# A nanobody against a DUF4160 protein from Pleurocapsa

A phenylalanine on one of the target's loops lay at the center of this site, with nanobody side chains gathered around its ring. The target was a DUF4160 domain-containing protein from an unclassified Pleurocapsa, possibly a single domain of it. All structures and binding effects described here came from a prediction model, not from laboratory experiments.

Target sequence: MGRIEELNIKGLQAFFRSSDHHPSHFHVKKSGKWEIRVYILTSSKNGLDYSFKFPKNNSVNLTSKEEKAILDFVTSNREKLLLDWSTQVCVREKMSDEP

Starting nanobody: QVQLQESGGGLVQAGGSLRLSCAASGTLISMYQMGWYRQAPGKERELVAGIERFDEIEYADSVKSRFTISRDNAKNTVYLQMNSLKPEDTAVYYCAAYPYGRPYDTYWGQGTQVTVSS

Predicted structure:
Amino acid sequence: MGRIEELNIKGLQAFFRSSDHHPSHFHVKKSGKWEIRVYILTSSKNGLDYSFKFPKNNSVNLTSKEEKAILDFVTSNREKLLLDWSTQVCVREKMSDEP
Amino acid sequence: QVQLQESGGGLVQAGGSLRLSCAASGTLISMYQMGWYRQAPGKERELVAGIERFDEIEYADSVKSRFTISRDNAKNTVYLQMNSLKPEDTAVYYCAAYPYGRPYDTYWGQGTQVTVSS
Repeated sequence: MGRIEELNIKGLQAFFRSSDHHPSHFHVKKSGKWEIRVYILTSSKNGLDYSFKFPKNNSVNLTSKEEKAILDFVTSNREKLLLDWSTQVCVREKMSDEP
Repeated sequence: QVQLQESGGGLVQAGGSLRLSCAASGTLISMYQMGWYRQAPGKERELVAGIERFDEIEYADSVKSRFTISRDNAKNTVYLQMNSLKPEDTAVYYCAAYPYGRPYDTYWGQGTQVTVSS
């Protein structure tokens, strides 16, 4: 797990998984509440592009403050995040069709 | 209004197979993360299998290699193929639709009982 130390938001942890799939993304976790995938290329000033991982418990939404903070982080660090994706993540290709 | 209807549950002997179906109406399943949860008596509801955005698939460790989640977008239906069933798989199985992007509340089906006898 490659932590992203530059995300300095209370109660949130950002990281890359060592093995993952396209499109390029990183994870943000709020312990005991939620985990999301943040899509680096499609997040823009118009909005954060993300999806929730399936929760084990009841889902809890991001606050508007959290969403904006994560968006600001992505837009300010996009090139570094893409470089880190390319160097830290073993990207799995689509599985071949089964005969 | 999103509605999920499960079917295919029942009683089966250990080692047998069942296929659960979840037909969705009021939306397209391609717009949602679709999954199966289960809840045994006295236990918390747990994720069994899910199809996440961009077709990422997750399975609970306890069902890997035995269960297969799939979807048919043309029929707006998600399936759970359950093979090599064990008594421990006995539970009510729920279909769930979980929004991605700006999330809304999860939509749940009413559940279908699966009972595996020894």

Residues are numbered sequentially along each chain, without an antibody numbering scheme. The central phenylalanine was the target's F54, distinct from the binder's own F54. Each variant was compared with its parent, the best design up to that point.

## Around the target's F52 and F54

It would seem that Y to I at position 98, in CDR3, left predicted affinity lower. The tyrosine had rested against the target's F52, F54 and P55, whereas the isoleucine variant could not be placed with confidence. A short side chain that branches near the backbone may have been unable to reach across this hydrophobic patch. The parent was kept.

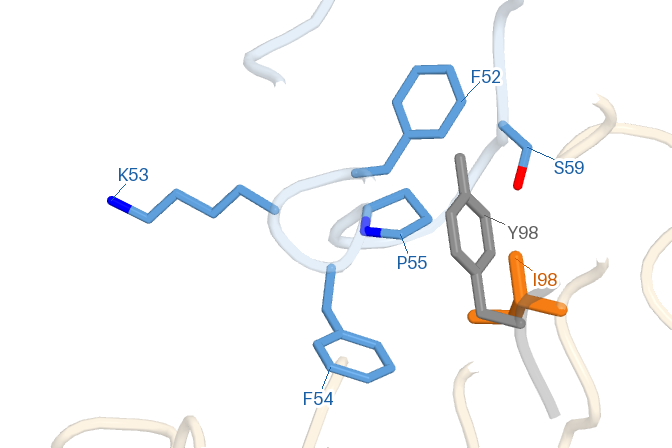
Y to I at position 98 beside the target's F52, F54 and P55, with the old side chain gray, the new one orange and target residues blue. Throughout, dashed lines are the polar contacts of just the one model drawn; a bond that most other predictions lack is treated as absent in the text.

Q to H at position 33, in CDR1, greatly weakened predicted binding. The glutamine had hydrogen-bonded to the backbone of the target's F52 while lying against its F54. With histidine, no reliable pose emerged, perhaps because a rigid ring could not match the reach of the flexible amide. Glutamine stayed.

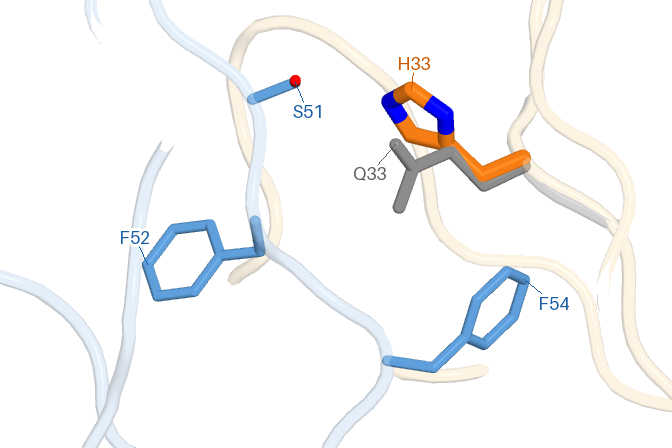
Q to H at position 33, laid onto the parent's pose, with the target's S51, F52 and F54.

## CDR3 and the strand carrying the target's Y50

In this binder, G to Q at position 101 together with Y to Q at position 104 boosted predicted binding. The glycine had made a backbone-to-backbone hydrogen bond with the target's Y50. Q101 still bonded to that backbone and also packed against the residue. Q104 hydrogen-bonded to the target's N61, where the tyrosine had made no lasting contact. Farther away, the binder's E56 gained a salt bridge to the target's R17 and a hydrogen bond to its H21. Glutamine offers both polar bonding and some packing surface, but neither substitution could be credited alone. Both were carried forward.

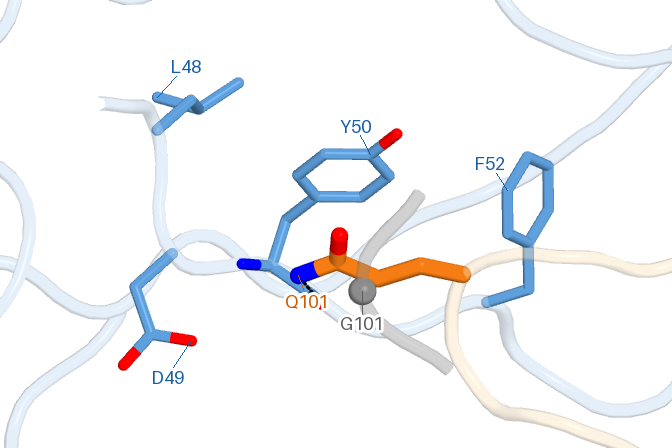
G to Q at position 101, with the target's L48, D49, Y50 and F52.

## Along CDR2

Modelled binding after G to R at position 50 was far worse than the parent's. The glycine had only grazed the target's F54, and the arginine variant had no dependable pose. A long, positive side chain probably found little room there, and the target's nearby R37 and K53 may have repelled it. It was dropped.

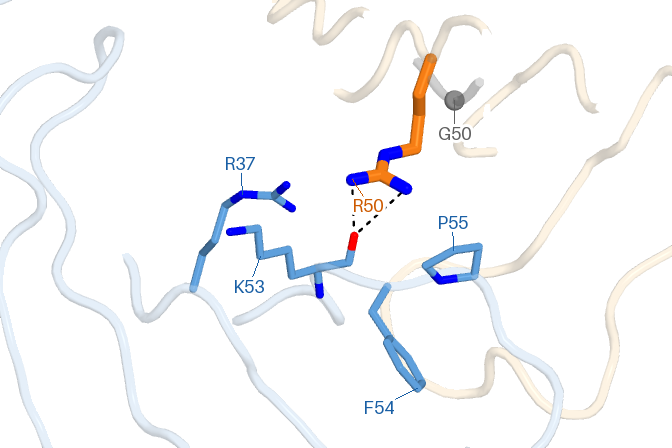
G to R at position 50, with the target's R37, K53, F54 and P55.

D to N at position 55 appeared to leave predicted affinity about where it was. The aspartate had leaned on the target's K94, which the asparagine only brushed, and the binder's E56 lost its salt bridge to the target's R17. The negative charge at position 55 seemed dispensable, though the parent remained in place.

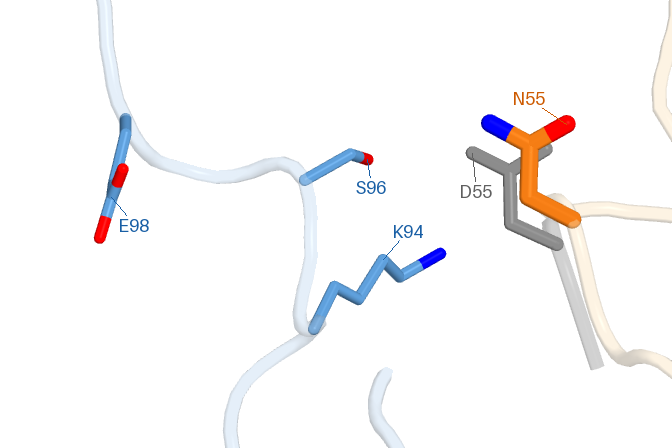
D to N at position 55, with the target's K94, S96 and E98.

E to D at position 52 sharply weakened computed binding. The glutamate had formed a salt bridge with the target's R37, packed on its K53 and F54, and hydrogen-bonded to that F54's backbone. Aspartate kept the salt bridge and bonded to the target's Y39, but gave up the rest. The pose shifted, and the binder's R53 came away from the target's Y39 and S51. One carbon shorter, aspartate apparently could not reach both the arginine and the loop, so glutamate was retained.

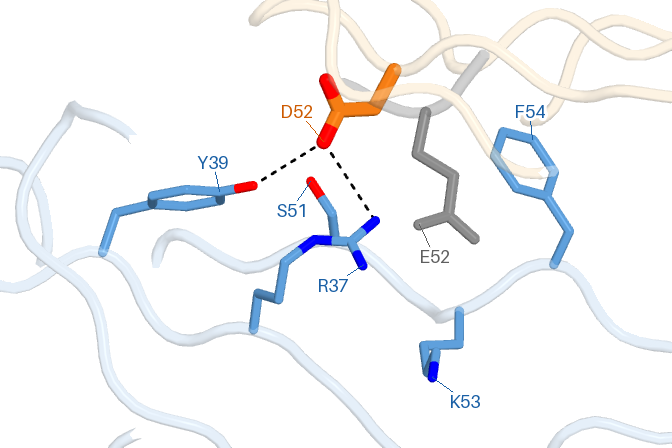
E to D at position 52, with the target's R37, Y39, S51, K53 and F54.

## Position 34 in CDR1 and the CDR3 loop

M to R at position 34 greatly boosted this binder's predicted binding. Both residues made only glancing contact with the target's F54, so their own contacts did not explain the gain. In CDR3, the binder's Y98 gained a hydrogen bond to the target's F52 backbone, P103 moved from the target's S59 to its P55, and Q104 paired backbones with the target's N58. The arginine may have acted indirectly, by altering how the loops sat. This variant became the parent.

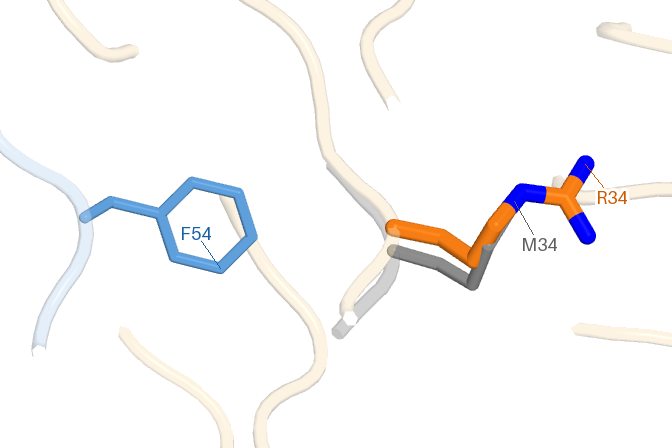
M to R at position 34, with the target's F54.

Predicted binding after R to V at position 34, combined with Q to G at position 101, fell far below the parent's. Valine, like arginine, scarcely met the target's F54. Glycine kept a hydrogen bond to the target's Y50 backbone but lost the packing there. The binder's Y37 also stopped packing on the target's F54, and its E52 lost the hydrogen bond to that residue. Both substitutions removed residues introduced in earlier gains, and their shares of the loss could not be separated. Neither was kept.

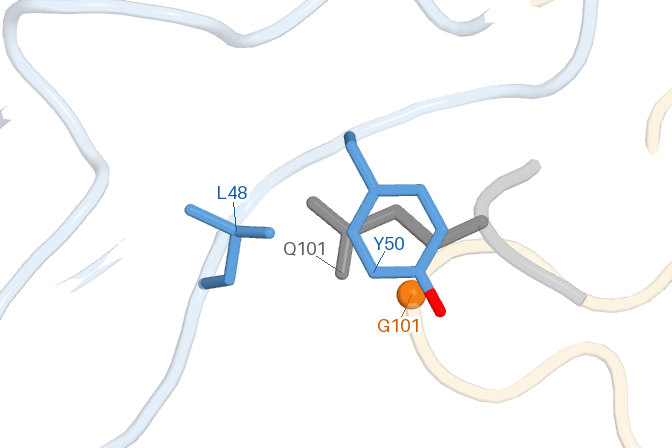
Q to G at position 101, with the parent laid onto the variant's pose, beside the target's L48 and Y50.

## CDR2 and CDR3 on either side of the target's loop

It would seem that G to D at position 50, with R to G at position 102, left computed affinity much lower. D50 traded glycine's light touch on the target's F54 for a salt bridge to its K56. G102 made a backbone hydrogen bond to the target's Y50, where the arginine had just grazed its F52. However, the pose moved: the binder's Q33 and Y37 left the target's F54, and Q33 lost its bond to the target's F52. Crowding at position 50 would fit the earlier arginine result too, although the second substitution may have contributed. The pair was discarded.

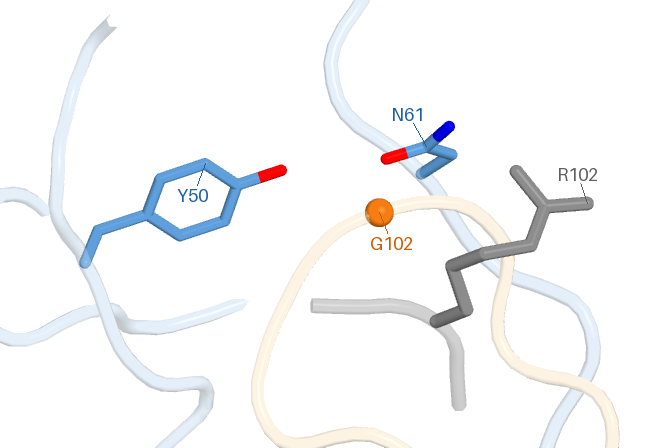
R to G at position 102, with the target's Y50 and N61.

E to D at position 52, now on the parent carrying R34, weakened predicted binding severely. Aspartate again held the salt bridge to the target's R37 but lost the packing and backbone bond at its F54, and the binder's R53 again left the target's Y39 and S51. The repeat suggested that charge was insufficient without length. E52 stayed.

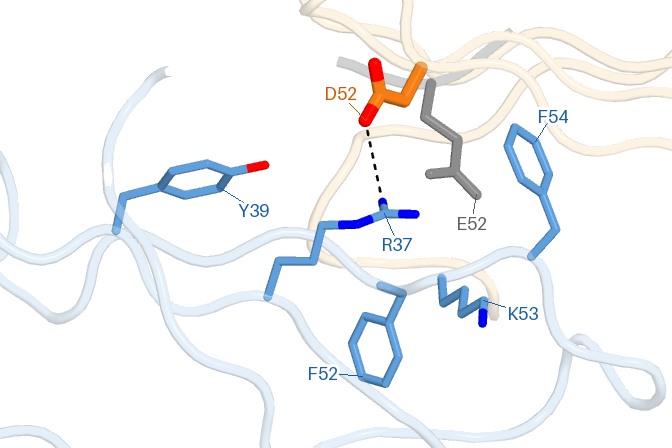
E to D at position 52, with the target's R37, Y39, F52, K53 and F54.

In this binder, Y to M at position 98 improved modelled binding. The tyrosine had hydrogen-bonded to the target's F52 backbone and packed on its F54 and P55. Methionine gave up the bond and packed against all three. Unlike isoleucine, tried on an earlier parent, it is long and unbranched, which plausibly let it mold to the rings. It was carried forward.

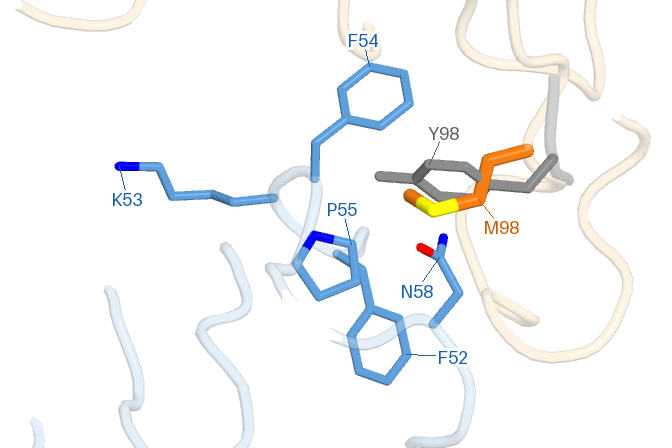
Y to M at position 98, with the target's F52, K53, F54, P55 and N58.

## Other positions along the three loops

Predicted binding after I to L at position 29 was on par with the parent's. Neither isomer made a lasting contact with the target from this CDR1 position, and isoleucine was kept.

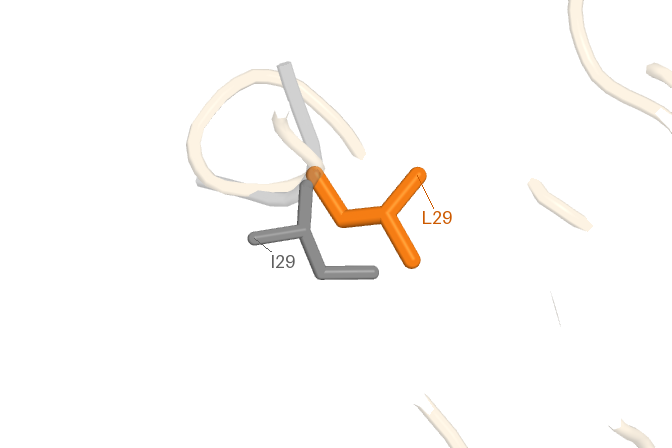
I to L at position 29, with no target residue close enough to draw.

I to L at position 57, in CDR2, seemed to leave computed affinity about the same. Neither side chain engaged the target consistently, so moving the branch point probably mattered little. The parent stood.

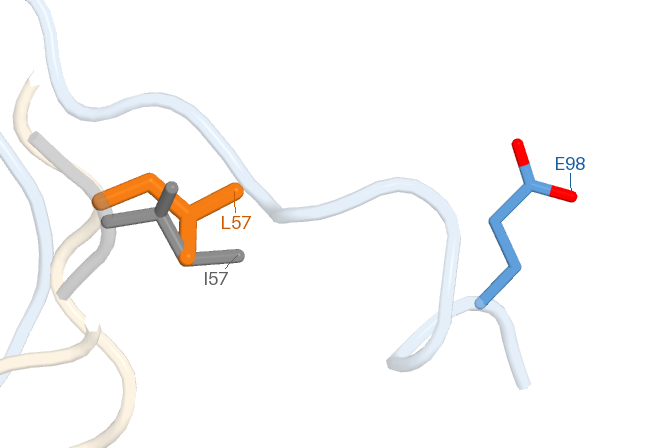
I to L at position 57, with the target's E98.

D to E at position 105, in CDR3, left predicted binding essentially unchanged. Unlike at position 52, neither acid had a steady partner on the target, which may be why length made little difference. Aspartate remained.

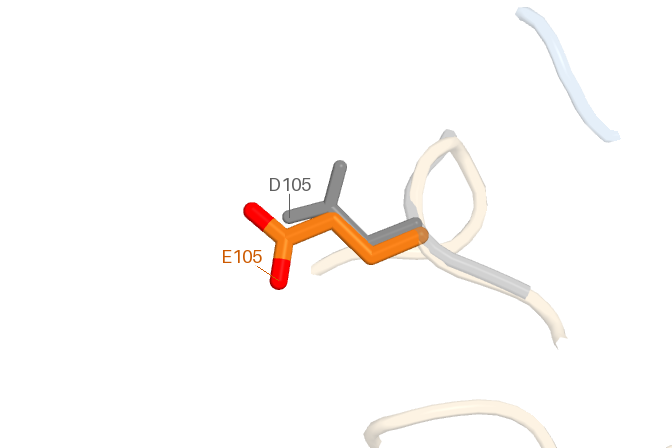
D to E at position 105, with no target residue near enough to show.

Combining I to L at position 57 with D to E at position 105 did not appreciably alter modelled binding. L57 now brushed the target's M95, while E105 still found no stable contact. The pair was not adopted.

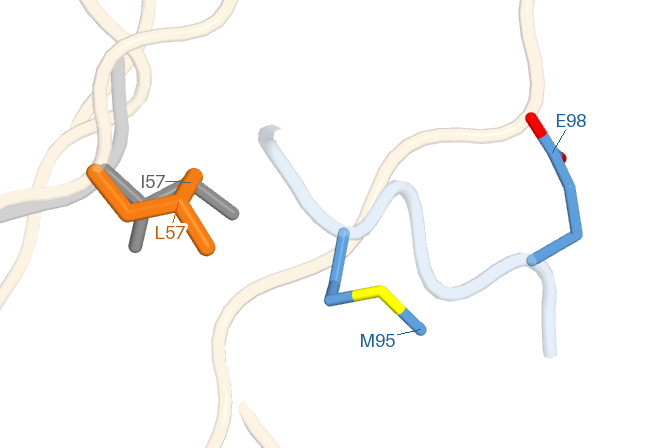
I to L at position 57, with the target's M95 and E98.

Computed binding after M to L at position 31 roughly matched the parent's. Neither hydrophobic residue held a contact with the target from this part of CDR1, and methionine stayed.

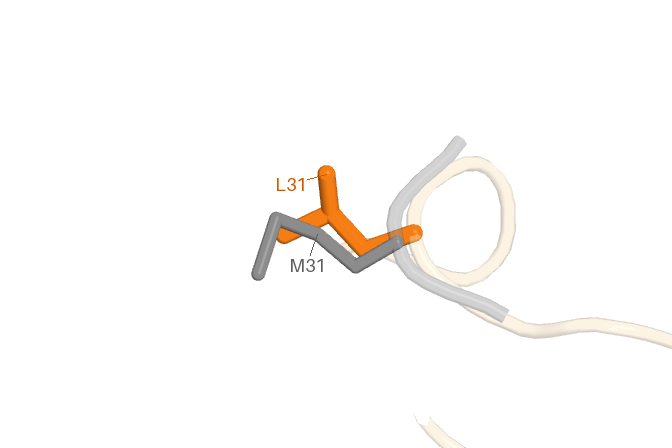
M to L at position 31, with no target residue within drawing range.

It would seem that D to A at position 55 left predicted affinity near where it was. Alanine packed on the target's K94, which the aspartate had only skimmed in this parent. The binder's E56 exchanged a hydrogen bond with the target's H21 for bonds to its R37 and Y39, and drew away from its like-charged D20, while the binder's R53 lost contact with that Y39. These changes may have offset one another, and the parent was retained.

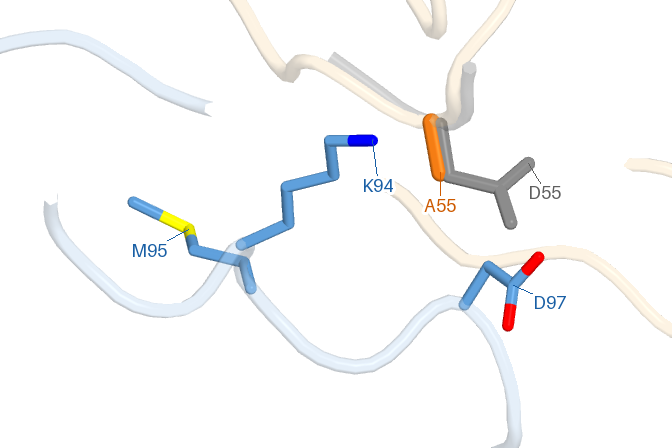
D to A at position 55, with the target's K94, M95 and D97.

## The whole interface

The best design carried M to R at position 34, Y to M at position 98, G to Q at position 101 and Y to Q at position 104. Its interface was modelled with confidence, and it was predicted to bind far better than the starting nanobody.

Final nanobody: QVQLQESGGGLVQAGGSLRLSCAASGTLISMYQRGWYRQAPGKERELVAGIERFDEIEYADSVKSRFTISRDNAKNTVYLQMNSLKPEDTAVYYCAAMPYQRPQDTYWGQGTQVTVSS

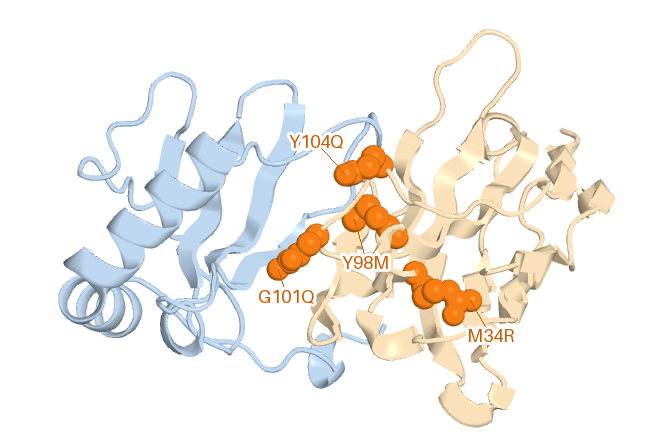
The final complex, with the target pale blue, the binder pale orange and side chains that differ from the start as orange spheres.

The predictions favored a binder that enclosed the target's F52, F54 and P55, with a long, flexible hydrophobic residue at position 98, glutamine at 33, and framework Y37 and L47 against the target's F54. Glutamate at 52 linked that loop to the target's R37, while the binder's R53 paired with the target's D49 and its F54 lay on the target's P23 and Y39. Arginine at 34 was favored, apparently indirectly, as were the glutamines at 101 and 104 taken as a pair, which ended up bonding to the backbones of the target's Y50 and N58.

Binder positions 29, 31, 55, 57 and 105 tolerated the substitutions tried. The predictions argued against histidine at 33, isoleucine at 98, a shorter acid at 52 and, probably, any large or charged replacement for glycine at 50. New contacts elsewhere did not make up for a loosened hold on the target's F54.